User: The target is an SF0329 family protein from Stomatobaculum: MSWSGMRSKLENEYLAASLRGHIQYYATSYSKSPDHEGRAAIRFDGKEIIAGCYYNNWLKAELFPRDARYERRMKEEMAFTDDTAVQLGVFDQRSFYEAFSIFDNQSIEESLSSENMLVRIFAILDRRVGKRRLEKIRREIEGEEKTFCEFFAIRAAAEGLRAERRGEE
The starting design is a 74-residue minibinder: YSKEFIEFLLDMVEDDAEQLDDKEYKEAVKKAIEALKKQADNPELQEKIVEAMKSDNLEDRAKAVKELGEEFGQ

A model of the two together, with the target as the first chain:
Amino acid sequence: MSWSGMRSKLENEYLAASLRGHIQYYATSYSKSPDHEGRAAIRFDGKEIIAGCYYNNWLKAELFPRDARYERRMKEEMAFTDDTAVQLGVFDQRSFYEAFSIFDNQSIEESLSSENMLVRIFAILDRRVGKRRLEKIRREIEGEEKTFCEFFAIRAAAEGLRAERRGEE
Amino acid sequence: YSKEFIEFLLDMVEDDAEQLDDKEYKEAVKKAIEALKKQADNPELQEKIVEAMKSDNLEDRAKAVKELGEEFGQ
């Protein structure tokens, strides 16, 4: 499926009505990337809540200095590329496409319980998840990733859920 | 760092700049990139470019590159 097709599904088909026009998805391929790596981002009202690409994740982890040919060789050691990005809690174009594929090919219930944080993010922004389900998720949100909690808070605010009283019970 | 890698990082900033709405700012960033590529083998500049590229924020990277282009004067 093309990027424009994925974006259209996420923004127009899946996205909750309360978030329409407020959540945007971006992915670009870097023109000079030898393996078509690029950047992905999710924005709320113009602010990038999560963003990243393979190369700046490597720089932040101080796995640099390398030229593009050296990085390709290190990437071919494989588990390093995918697991390292996940373990660092970073977001890139590849992990975005993989998460969308999982999300688009399973039930909303399977997505809400997915091991993949991005799949869970897509699910809590989805119109099939309403206020009652969000209230239940809030009571079970303890221990979730910081980024997931940020998107949950965005969705909860858009639906008018109270930050709430005894929240913790 | 290799000259080719620094040039690649600058190409990434150019691609990121295409997402910006301000046409004059985009052109200023592109001009800065052109100037910085002429010095892509300068170790002091290389370190500053790599540091700027650690940010996930494309606007911050474009701003940093533009400022470096002004500082290095080419």
How does it sit?

Model: On the binder's first helix, Phe5, Phe8, Leu9 and Met12 cover target Tyr55, Leu59 and Phe64, while Asp11, Asp15 and Asp16 meet the target's Tyr30–Lys32 loop. Binder Asp56, in the loop before helix 4, lies against target Ala51. All structures and outcomes here are computed, not measured.

User: Summarise the binding consequence of the binder substitutions F5M and D56I.

Model: Enhanced binding is predicted, making this the incumbent. Ile56 gives up a salt bridge to target Lys60 but adds packing against Arg39, Gly52 and Cys53, which may suit a nonpolar side chain. Met5 keeps target Phe64, trading Leu59 and Glu71 for Pro65. Neither substitution earns sole credit.

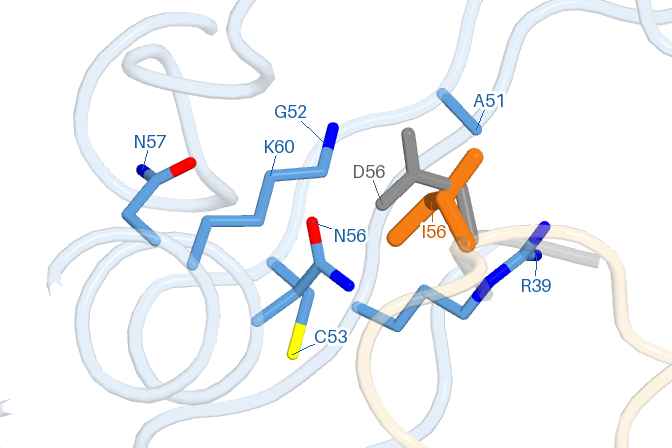
D56I, with the old side chain gray, the new orange, and target residues including Arg39, Ala51 and Lys60 blue. Throughout, dashed lines are the polar contacts of just the one model drawn; the description keeps to bonds found in a majority of the models.

User: Does D11E with I56K represent an improvement?

Model: No, a predicted regression, with no reliable placement. Binder Lys56 might be repelled by target Arg39 and Lys60, or lengthening Asp11 might disturb its fit against target Lys32.

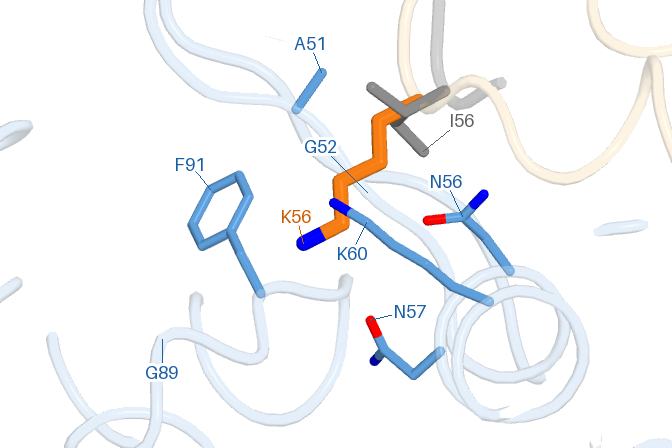
I56K near target Ala51, Asn56 and Lys60.

User: Does the M5E, L9Y variant still hold onto the target as well?

Model: No, it is expected to hold less well. Both positions lose target Phe64: Glu5 lies against target Arg66, and Tyr9 retains only Leu59. More polar side chains probably suit this hydrophobic patch poorly.

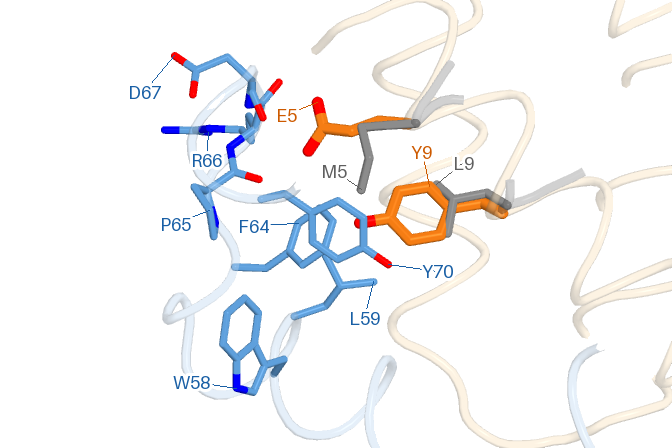
M5E and L9Y near target Leu59, Phe64 and Arg66.

User: What do Y1M and D15E do to affinity?

Model: They raise predicted affinity, and both carry forward. The longer Glu15 preserves hydrogen bonds to target Ser31 and adds packing there, while the binder's N-terminal Met1 only grazes target Arg66, where tyrosine rests more fully. Either could be responsible.

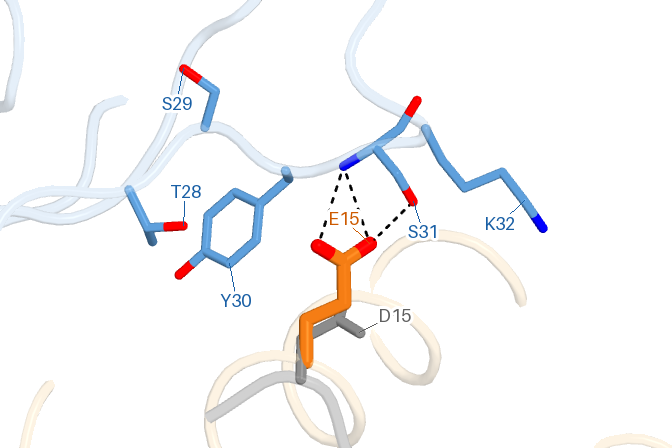
D15E beside target Tyr30 and Ser31.

User: Summarise the consequence of E59D with A62V.

Model: Reduced binding is predicted. Neither helix 4 position touches the target steadily, before or after. Binder Ile56 loses its packing on target Arg39, and binder Gln19 leaves target Tyr26, so the effect may be indirect.

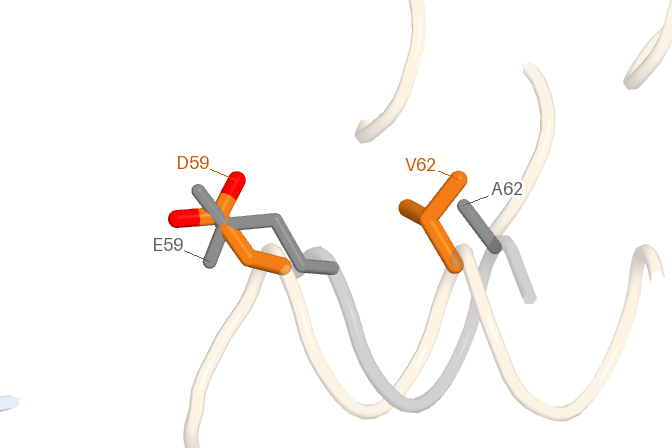
E59D and A62V, with no target residue close enough to draw.

User: Is M1L with D16R an improvement?

Model: No, a large predicted regression, without a trustworthy pose. The incumbent's Met1 contributes little contact, whereas Asp16 hydrogen-bonds to target Tyr30. A bulky, positive arginine could break that bond and repel target Arg39, though this round cannot separate the substitutions.

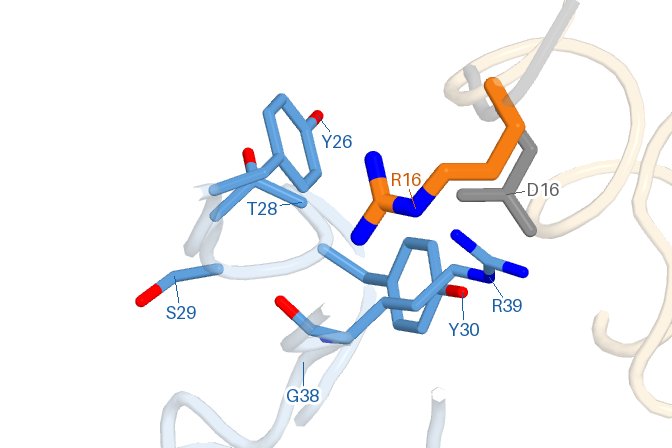
D16R laid onto the earlier pose, near target Tyr30 and Arg39.

User: With S2Y and E15L, does the binder hold on as well?

Model: No, its modelled grip weakens. Leu15 still touches target Tyr30, but its side chain cannot replace glutamate's hydrogen bonds to Ser31. Binder Tyr2, like the serine it replaces, merely brushes the target.

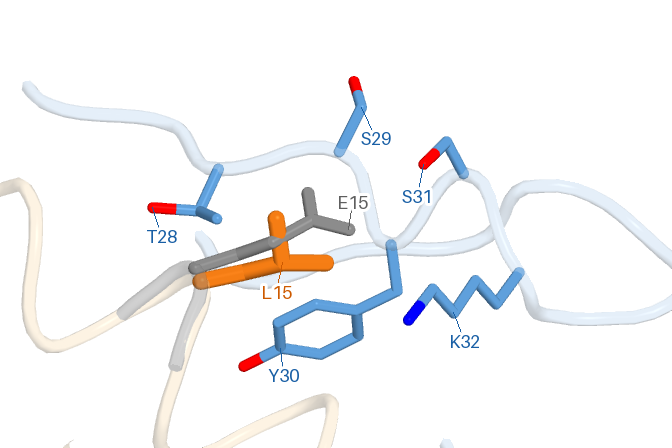
E15L beside target Tyr30 and Ser31.

User: What do E15D and I56D do to affinity?

Model: They lower computed affinity. Asp56 recovers the salt bridge to target Lys60 but sheds isoleucine's broad packing. Asp15 keeps its hydrogen bonds to target Ser31 without packing there. The lost packing plausibly outweighs the restored charge pair.

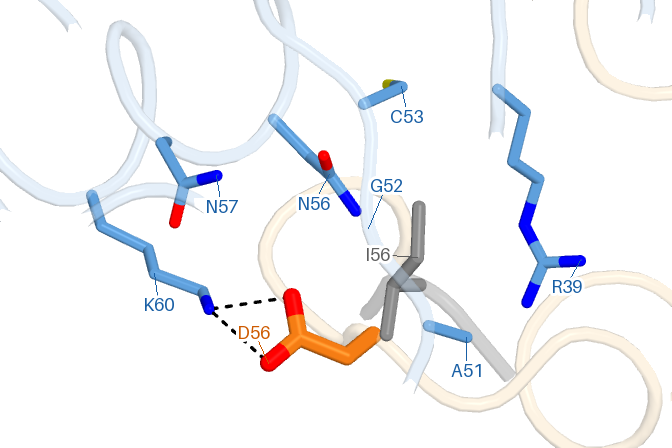
I56D among target Arg39, Ala51 and Lys60.

User: Summarise the consequence of E15V with M53W.

Model: Greatly reduced binding is predicted, and no dependable pose emerges. Valine lacks the carboxylate that Glu15 offers target Ser31. Binder Met53, in helix 3, makes a backbone hydrogen bond to target Asn56, and tryptophan might crowd that junction.

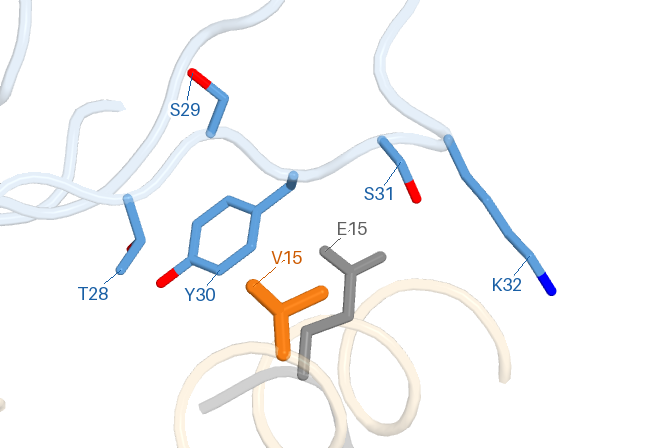
E15V near target Tyr30 and Ser31.

User: Does E51N with R61S improve binding?

Model: No, the prediction is a regression. Binder position 51 has no steady contact either way. Ser61, in helix 4, removes a positive charge near target Arg39, which sounds helpful, yet binder Ile56 and Leu58 both lose packing against that arginine, perhaps a greater cost.

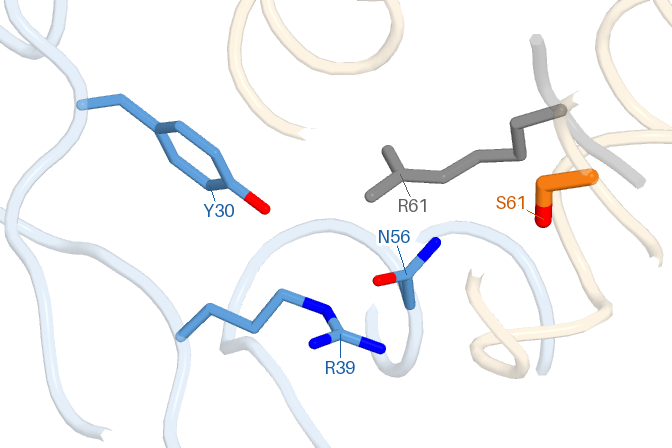
R61S near target Tyr30, Arg39 and Asn56.

User: Does the E15D, L58V variant hold on as well as the incumbent?

Model: No, less well in the prediction. Both side chains shorten: Asp15 keeps its hydrogen bonds but stops packing against target Ser31, and Val58, in helix 4, keeps target Arg39 but loses Glu48. Reach may matter at either site.

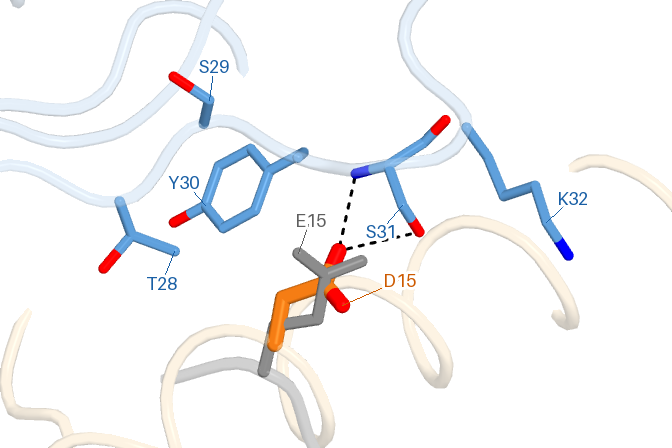
E15D beside target Tyr30 and Ser31.

User: What do M1P and E59D do to affinity?

Model: They raise modelled affinity, giving a new incumbent. The binder shifts, and Pro1 loses methionine's faint contact. Unlike Glu59, Asp59 forms a salt bridge with target Arg43 and a hydrogen bond to the Glu48 backbone. Binder Asp16 also pairs with target Arg39. Asp59 makes no such contacts alongside A62V, so its value appears to depend on context.

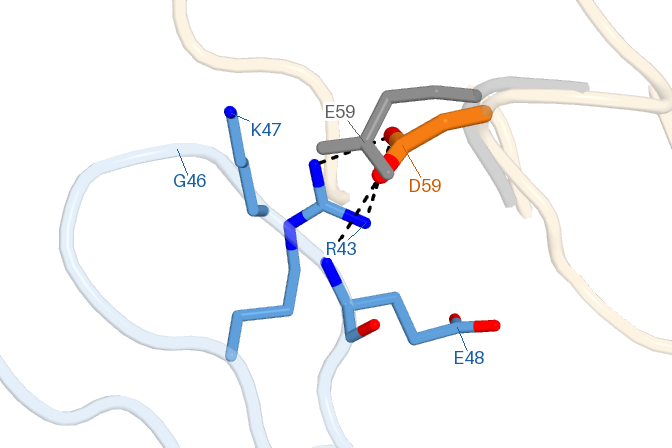
E59D near target Arg43 and Glu48, with the old binder laid onto the new pose.

User: Summarise the consequence of M5F with Q39H.

Model: Sharply reduced binding is predicted. Phe5 extends beyond target Phe64 to Leu59 and Met74, while binder position 39, in helix 2, still lacks steady contact. Elsewhere, binder Asp59 loses its bonds to target Arg43 and Glu48, and binder Asp16 its salt bridge. Those losses may matter; the local contacts do not explain the drop.

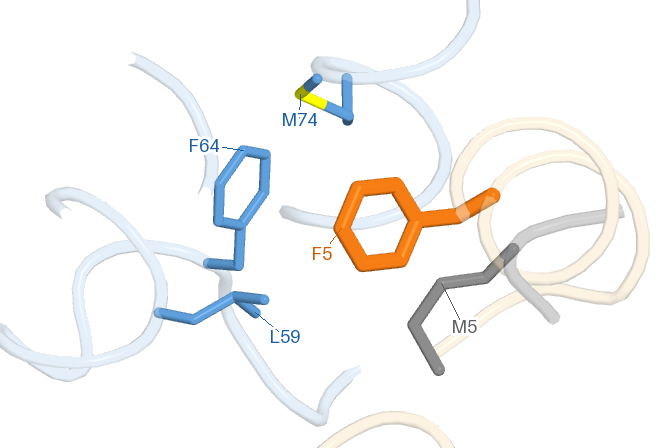
M5F against target Leu59, Phe64 and Met74.

User: Is R61I with A62V an improvement?

Model: No, a computed regression. Ile61 removes the like charge near target Arg39 but forfeits a hydrogen bond to Asn56, only skimming both. Val62, like alanine, makes no lasting contact. Binder Asp16 loses its salt bridge, and binder Val50 leaves target Phe64, which may contribute.

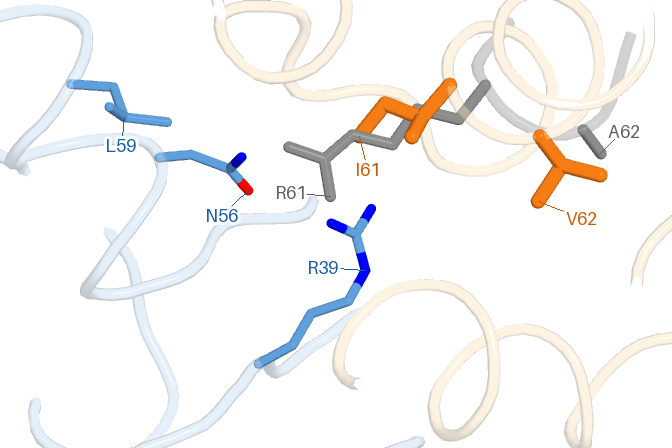
R61I and A62V near target Arg39, Asn56 and Leu59.

User: With M5F and R61I, does the binder still hold on as well?

Model: Yes, and even better by prediction, so both are kept. Phe5 adds target Leu59 to methionine's Phe64 contact, plausibly covering the hydrophobic patch better. Ile61 only brushes target Asn56 but may relieve repulsion from Arg39. Each substitution loses with a different partner, so Q39H and A62V may be the liabilities, or this pair may work only together.

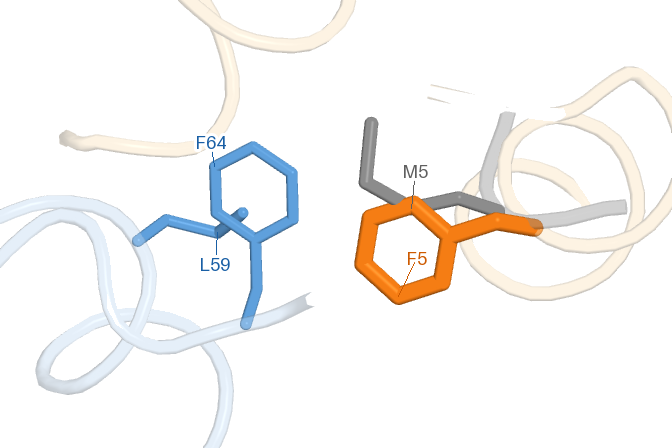
M5F against target Leu59 and Phe64.

User: Which design is best overall?

Model: This incumbent, predicted to bind far better than the start, carries Y1P, D15E, D56I, E59D and R61I: PSKEFIEFLLDMVEEDAEQLDDKEYKEAVKKAIEALKKQADNPELQEKIVEAMKSINLDDIAKAVKELGEEFGQ

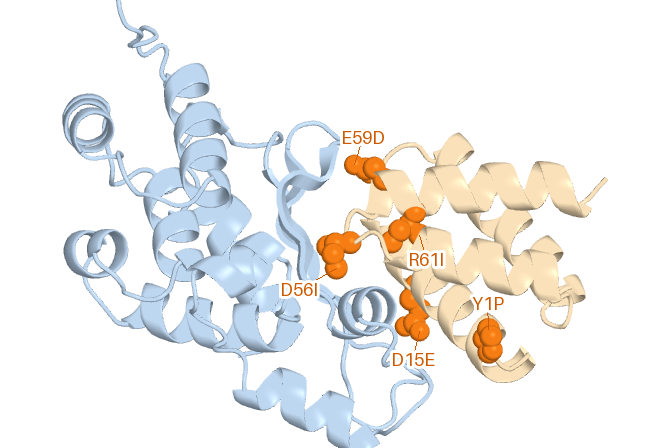
The final complex, target pale blue and binder pale orange, with side chains that differ from the start as orange spheres.

User: What does this target want from a binder?

Model: The predictions favor a hydrophobic face of binder Phe5, Phe8, Leu9 and Met12 over target Tyr55, Leu59 and Phe64. Beside it they favor binder acids: Asp11 for target Lys32, Glu15 for Ser31 and Asp16 for Tyr30. Further along, they favor nonpolar Ile56 against target Ala51 and Asn56, Leu58 beside target Glu48, Asp59 paired with target Arg43 and, alongside Phe5, uncharged Ile61.

They disfavor variants with charge at binder position 56, arginine at 16, shorter or nonpolar residues at 15, more polar ones at 5 and 9, tryptophan at 53 or valine at 62. Because every round pairs substitutions, each single-position preference remains an inference.